The target was a chitin-binding type-3 domain-containing protein, or possibly one domain of it.

Target sequence: MSGDPMAALASAIYLARLQLETLADTDDKRLRASGLYPEWAPGDHRQGERYNARDQTWECFSDYDNAVYPDIRPGEAAWYTFNRPLHGTSPETARPFVPVQGAHDLYRAGEYMIWTDGGMYRCLRDTNFSPEDSPADWEITE

Starting antibody Fv, numbered sequentially along each chain: VH: QVQLVESGAEVKKPGSSVKVSCKASGGIDDRDSISWVRQAPGRGLEWMGRFDPNKDEANYAQNFPGRVTITADKSTSTVYMELRSLTSDDTAVYYCARRDFRFIFDVWGQGTMVTVSS VL: AIRMTQSPSTLSASVGDRVTITCRASQTVLLNLAWYQQKPGKAPKLLIYDASTLQSGVPSRFSGSGSGTEFTLTISSLQPDDFATYYCQQDIINSPATFGQGTRLEIK

Predicted starting complex, target first:
Amino acid sequence: MSGDPMAALASAIYLARLQLETLADTDDKRLRASGLYPEWAPGDHRQGERYNARDQTWECFSDYDNAVYPDIRPGEAAWYTFNRPLHGTSPETARPFVPVQGAHDLYRAGEYMIWTDGGMYRCLRDTNFSPEDSPADWEITE
Amino acid sequence: QVQLVESGAEVKKPGSSVKVSCKASGGIDDRDSISWVRQAPGRGLEWMGRFDPNKDEANYAQNFPGRVTITADKSTSTVYMELRSLTSDDTAVYYCARRDFRFIFDVWGQGTMVTVSS
Amino acid sequence: AIRMTQSPSTLSASVGDRVTITCRASQTVLLNLAWYQQKPGKAPKLLIYDASTLQSGVPSRFSGSGSGTEFTLTISSLQPDDFATYYCQQDIINSPATFGQGTRLEIK
Repeated sequence: MSGDPMAALASAIYLARLQLETLADTDDKRLRASGLYPEWAPGDHRQGERYNARDQTWECFSDYDNAVYPDIRPGEAAWYTFNRPLHGTSPETARPFVPVQGAHDLYRAGEYMIWTDGGMYRCLRDTNFSPEDSPADWEITE
Repeated sequence: QVQLVESGAEVKKPGSSVKVSCKASGGIDDRDSISWVRQAPGRGLEWMGRFDPNKDEANYAQNFPGRVTITADKSTSTVYMELRSLTSDDTAVYYCARRDFRFIFDVWGQGTMVTVSS
Repeated sequence: AIRMTQSPSTLSASVGDRVTITCRASQTVLLNLAWYQQKPGKAPKLLIYDASTLQSGVPSRFSGSGSGTEFTLTISSLQPDDFATYYCQQDIINSPATFGQGTRLEIK
């Protein structure tokens, strides 16, 4: 194989991503290692694939080919069709709130997010509601 | 542990109204909604509308324009469905069903038979 | 409103058969798809929600799959208790809930 430093780096990243799929078996662990996931790009995506976009890490839950809609990105209304956001269970893995679309992307008790007021919130019981719609489901943390 | 108990069967004349009640034995949670679904004899299920306690609002299917009113009495944990201007096509079993925070209809009432005949 | 179309409308099968019922939505419903079983004179019973999640107490021979606009209910080995009518149903946020027209599963 090439002694090219760039080829060696690409190989190392590839191997690290393979290990990530084995070692990170919770959303929290995946979020802690999220820098290893690729940035989302237009094209073919398969179930189980994970990638970064719009200050979130996403998991593809249904195969899709984005070539028909090359300008549509994760985090827009059409993209919730195929992706769920990962939810962290610690302050360090909190991500901006993503409106819940169904049972597959509920916030679970113990999960953290950053609300639109900039505050960090912990989920107290499984919910599809925001802190504005159901304040009792959430606890603001310092 | 929620049980939904509906009011008894009714026989109505064309042009009249019917009001069916649905009592939630465990109370109505702010995060759950109560839907009304009907089924004509030998036919499929047809969603009519729902009451959302969180917003104190009702929402209706388009195929009952102006004929359906869904209300609630939170003090008695009872939701009502009123269907007006009845015709023989409205002969059906009327179910209430809880839609929980997971978007599923996991609890159903026993059904209320409404018969519309001359 | 989102139209839900099931196929077939009637299905004849024998005990032990593998049975597949399909449901197509007129637009994407994400994973927000439930399956119900109904026997004559009874209220519908929830089998599967979120496209593939089995409701508590439902036998493991039932399974669901699909996403977006195409969904299937599969019974891996048909039992006598499984002869009934099956409905798919969608309920996405801010849209009226709708049911498929039903599939009547009959003994052959």

All structures and effects described here were computed, and none was measured in a binding experiment.

In the first step, predicted binding of the target after light-chain N32->W deteriorated. N32, in CDR-L1, had formed a hydrogen bond to the backbone of target Q101, whereas the tryptophan variant could not be placed reliably on the target. A small amide can approach a loop backbone closely, and the bulky indole probably could neither fit the space nor reproduce the bond. The starting sequence remained the working design.

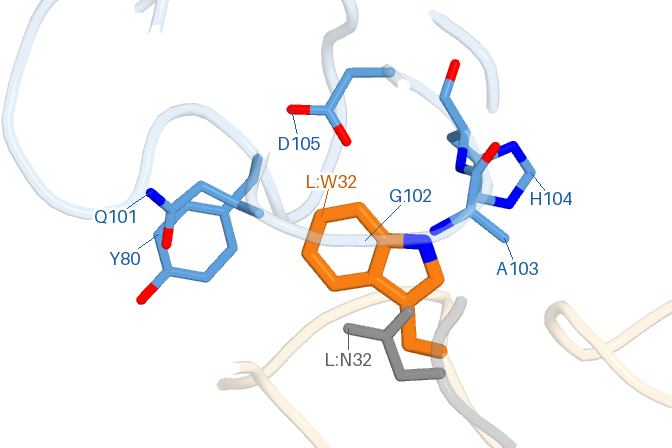
Light-chain N32->W near target Q101, G102, A103 and H104, with the old side chain in gray, the new one in orange and target residues in blue. In every panel, a dashed line is a polar contact in that particular model; a bond that most other predictions lack is treated as absent in the text.

For the heavy-chain F103->Q variant, computed affinity relative to the working design fell. The CDR-H3 phenylalanine had rested against target G102 and N128, and with glutamine the binding arrangement became uncertain. Glycine leaves the backbone exposed, offering a surface that a flat ring can cover and that a flexible polar side chain presumably covered less well. F103 was retained.

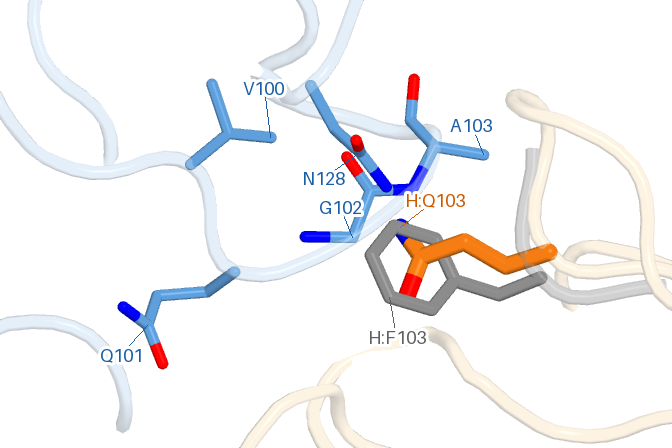
Heavy-chain F103->Q, shown with target V100, Q101, G102, A103 and N128.

The effect of light-chain L30->G on modelled binding was positive. L30, in CDR-L1, had lain against target T81 and Q101, while glycine only grazed the helical target residues Y80 and T81. Because the gain came with less contact, the leucine may have crowded this edge of the site, or glycine may have let the loop settle more favorably. The mutation was carried into the working design.

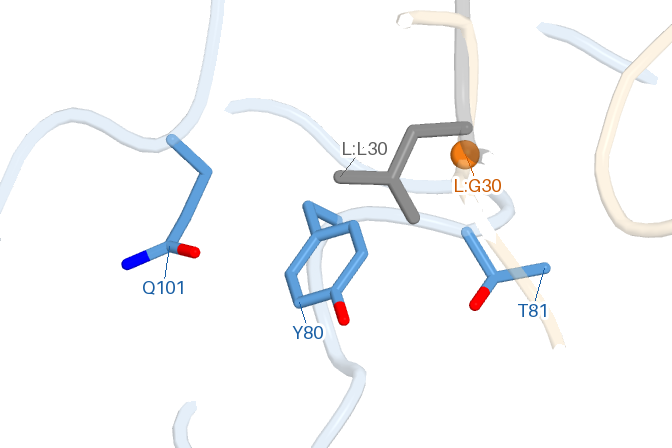
Light-chain L30->G, shown with target Y80, T81 and Q101.

Heavy-chain R31->L was predicted to be a large regression from the working design. This CDR-H1 arginine had formed a salt bridge with target D137, donated a hydrogen bond to the backbone of target D126 and lain against target R125 and F129. The leucine variant had no dependable placement. Leucine offers nonpolar surface but no charge or side-chain hydrogen bonds, so the polar interactions of arginine appeared to outweigh any repulsion from the nearby target R125. R31 was kept.

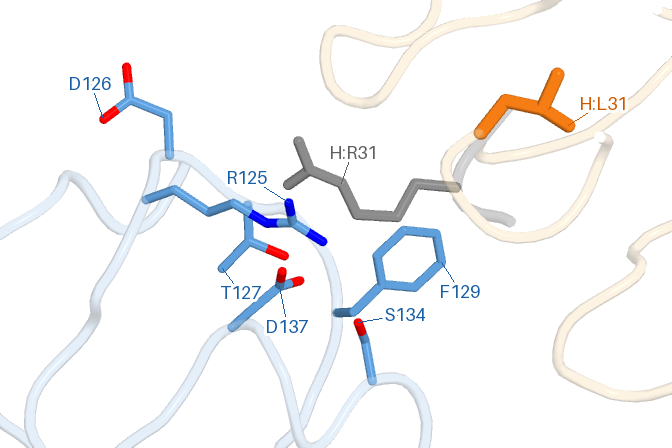
Heavy-chain R31->L, shown with target R125, D126, F129 and D137.

Predicted binding after heavy-chain I28->F remained comparable. Although this position is also in CDR-H1, neither isoleucine nor phenylalanine touched the target consistently. The larger ring apparently had no partner within reach, and the working design was left unchanged.

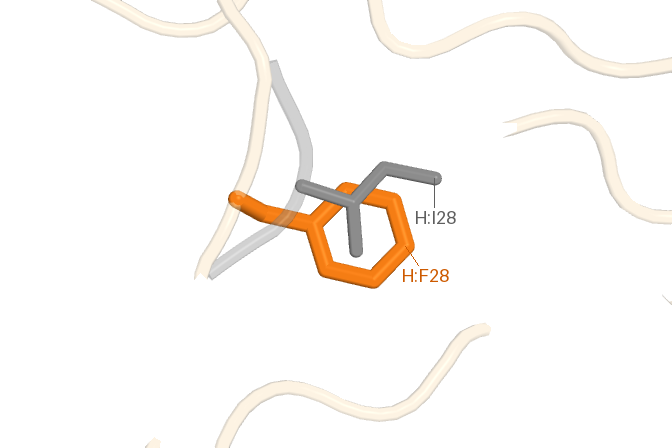
Heavy-chain I28->F, with no target residue close enough to be drawn.

For the heavy-chain R31->P variant, expected affinity fell sharply. The arginine's links to target D126 and D137 and its contact with target R125 and F129 gave way to an unresolved binding arrangement. Proline may have distorted the loop, but leucine had also fared badly here, so loss of the long, positively charged side chain was the simpler explanation for both results. The mutation was discarded.

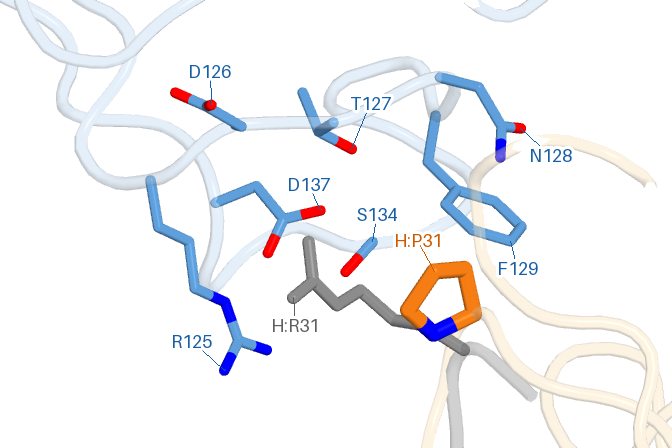
Heavy-chain R31->P laid onto the earlier design's pose, with target R125, D126, F129 and D137.

The computed effect of light-chain D50->N on binding was strongly negative. In the working design, this CDR-L2 aspartate sat against target A103 and H104, and the asparagine variant could not be positioned with confidence. Asparagine is nearly the same size but is neutral and replaces an accepting oxygen with a donating amide group. The result therefore suggested a need for the carboxylate, although no salt bridge had been seen at this position. D50 stayed in place.

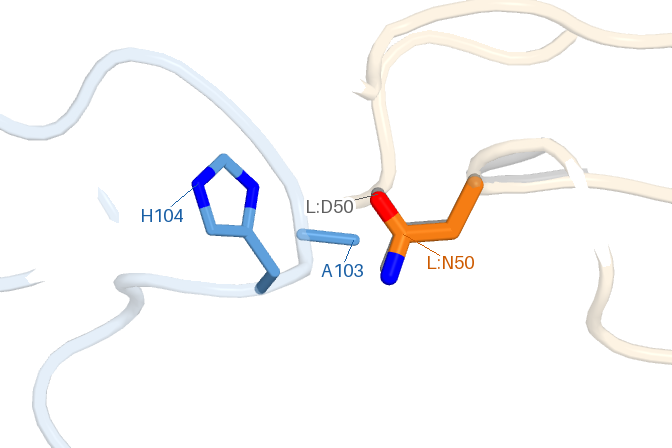
Light-chain D50->N laid onto the earlier design's pose, with target A103 and H104.

Light-chain D50->E gave essentially no change from the working design in predicted binding. Glutamate preserved the contact with target A103 and H104 and formed a hydrogen bond to the H104 backbone, as aspartate had in the starting complex. Together with the asparagine result, this implied that an acidic group mattered more than its exact reach. With no clear gain, the working design kept aspartate.

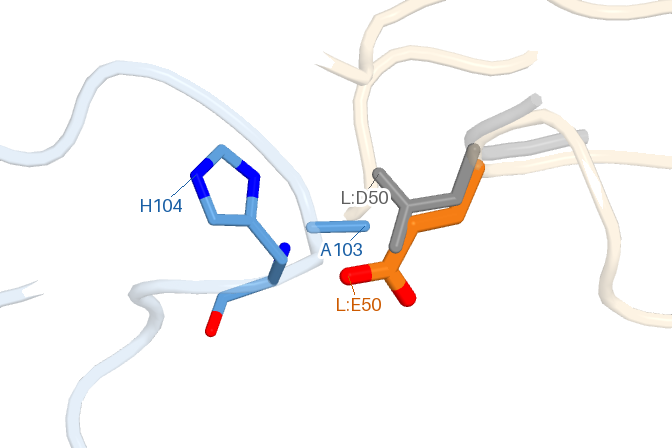
Light-chain D50->E, shown with target A103 and H104.

Modelled binding after light-chain I93->R improved greatly. In the working design, the CDR-L3 isoleucine had only brushed target V100 and Q101. Arginine formed hydrogen bonds to the backbones of target V100 and N128 and to the N128 side chain, and heavy-chain F103 gained contact with target V100. The long side chain and its guanidinium donors seemed well suited to bridging two target loops whose polar groups isoleucine could not engage. R93 joined light-chain G30 in the working design.

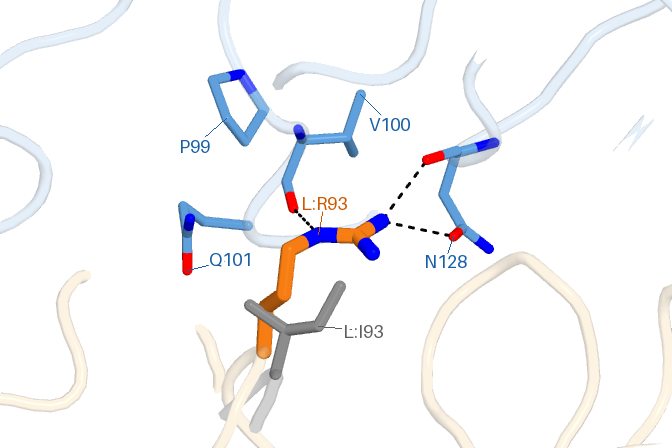
Light-chain I93->R, shown with target P99, V100, Q101 and N128.

For the light-chain L31->I variant, predicted affinity fell far below that of the new working design. Both side chains at this CDR-L1 position lay against target F61 and H104, so the local contacts did not explain the result. Elsewhere, heavy-chain F103 lost its contact with target V100. Isoleucine branches closer to the backbone than leucine and may have shifted the fit of the loop, with consequences across the interface. Leucine was retained.

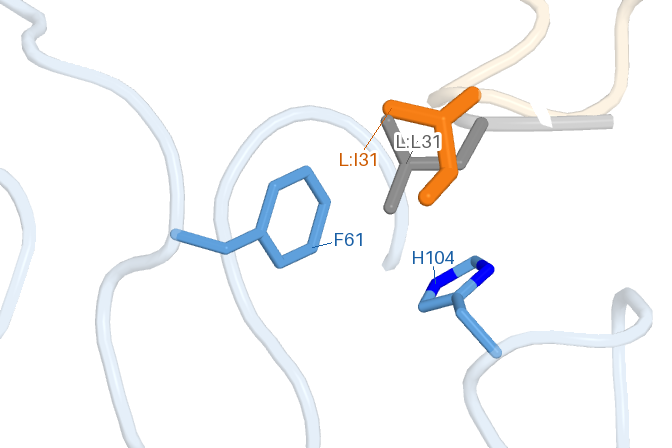
Light-chain L31->I, shown with target F61 and H104.

The effect of heavy-chain F103->T on computed binding was markedly negative. By this step, the phenylalanine contacted target V100, Q101, G102 and N128, whereas threonine made only marginal contact with G102 and N128. The salt bridge from heavy-chain R31 to target D137 also disappeared, as did the hydrogen bond from light-chain R93 to the target V100 backbone. Like the glutamine result, this suggested that a large hydrophobic ring was needed here, perhaps also to steady the interactions around it. The mutation was not adopted.

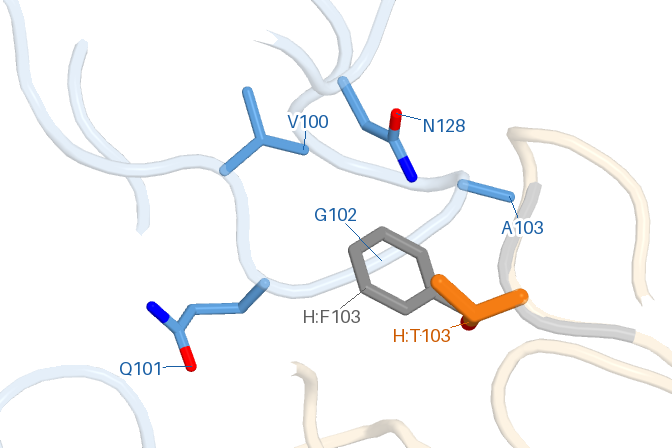
Heavy-chain F103->T, shown with target V100, Q101, G102, A103 and N128.

Heavy-chain D100->N amounted to no appreciable change from the working design in expected affinity. Neither residue at this CDR-H3 position made persistent contact with the target. The same substitution had been very costly at light-chain position 50, which suggested that the value of an acidic group depended on where it sat more than on the antibody's net charge. The working design was unaltered.

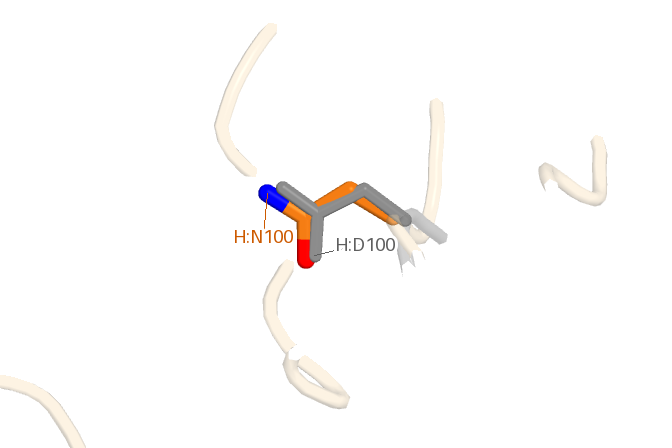
Heavy-chain D100->N, with no target residue near enough to be shown.

Predicted binding after light-chain Y49->G deteriorated severely. Y49 is a framework residue, but it had rested against target A103. Glycine made no lasting contact, and heavy-chain F103 again lost its contact with target V100. Removing the ring probably left a gap beside the target loop and may have deprived the neighboring antibody loops of support. Y49 was kept.

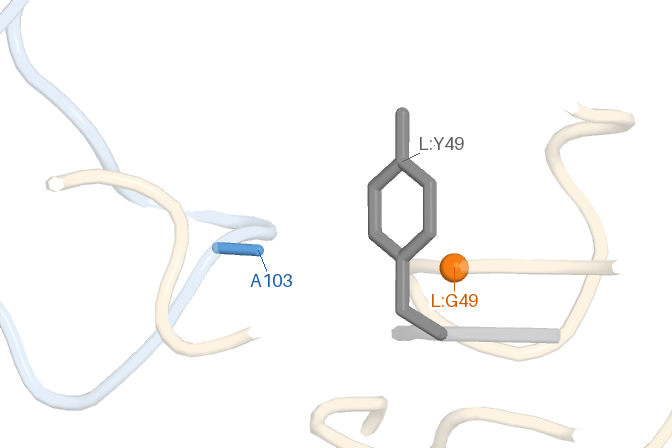
Light-chain Y49->G, shown with target A103.

For the light-chain G30->Y variant, modelled affinity relative to the working design fell. Tyrosine settled against target Y80 and T81, which glycine had scarcely reached, but the contact between heavy-chain F103 and target V100 was lost. Both leucine and tyrosine had thus made more local contact than glycine and fared worse. Bulk at this edge may have hindered seating of the central interface, or the loop may have needed the flexibility of glycine. G30 was retained.

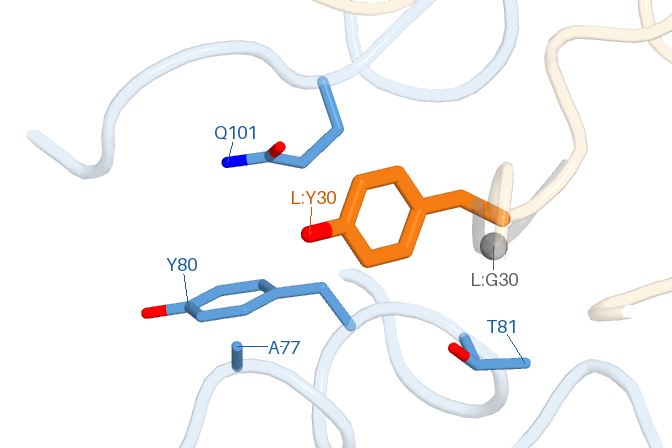
Light-chain G30->Y, shown with target A77, Y80, T81 and Q101.

The best design overall carried light-chain L30->G and I93->R with an unchanged heavy chain. It was predicted to bind far better than the starting antibody, although confidence in its modelled interface was only moderate.

Final sequence: VH: QVQLVESGAEVKKPGSSVKVSCKASGGIDDRDSISWVRQAPGRGLEWMGRFDPNKDEANYAQNFPGRVTITADKSTSTVYMELRSLTSDDTAVYYCARRDFRFIFDVWGQGTMVTVSS VL: AIRMTQSPSTLSASVGDRVTITCRASQTVGLNLAWYQQKPGKAPKLLIYDASTLQSGVPSRFSGSGSGTEFTLTISSLQPDDFATYYCQQDIRNSPATFGQGTRLEIK

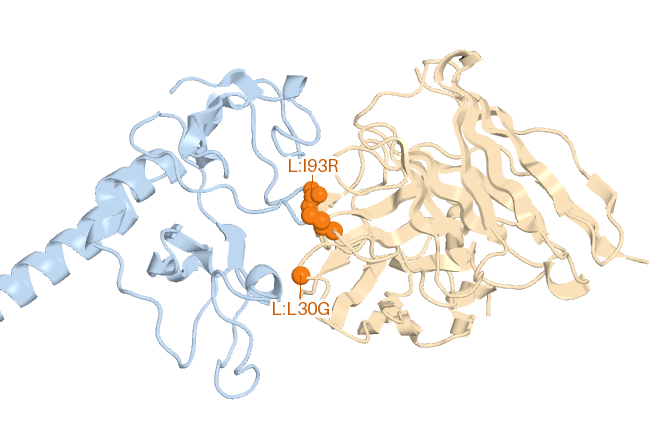
The whole final complex, with the target in pale blue, the antibody in pale orange and the side chains that differ from the start as orange spheres.

The predictions favored a binder that engaged the target loops at V100–H104 and R125–F129, often through their backbones. They favored a large aromatic residue at heavy-chain 103 to cover target V100–G102 and N128, and arginine at light-chain 93 to link target V100 and N128. Arginine was also preferred at heavy-chain 31, where it reached target D126 and D137. Around target Q101–H104, the preferred light-chain residues were a small amide at 32, tyrosine at 49, either acidic residue at 50 and leucine at 31, the last also meeting target F61. Heavy-chain F101 contacted target L106, D126 and N128 but was not varied, so its importance remained untested.

The predictions disfavored bulk at light-chain 30 and 32, isoleucine at light-chain 31, loss of the ring at heavy-chain 103 or light-chain 49, and loss of the charge at heavy-chain 31 or light-chain 50. The mutations tried at heavy-chain 28 and 100, which lacked steady target contact, made little difference. Overall, computed binding benefited from hydrogen bonds to the central target loops and from leaving room beside the target helix at Y80 and T81.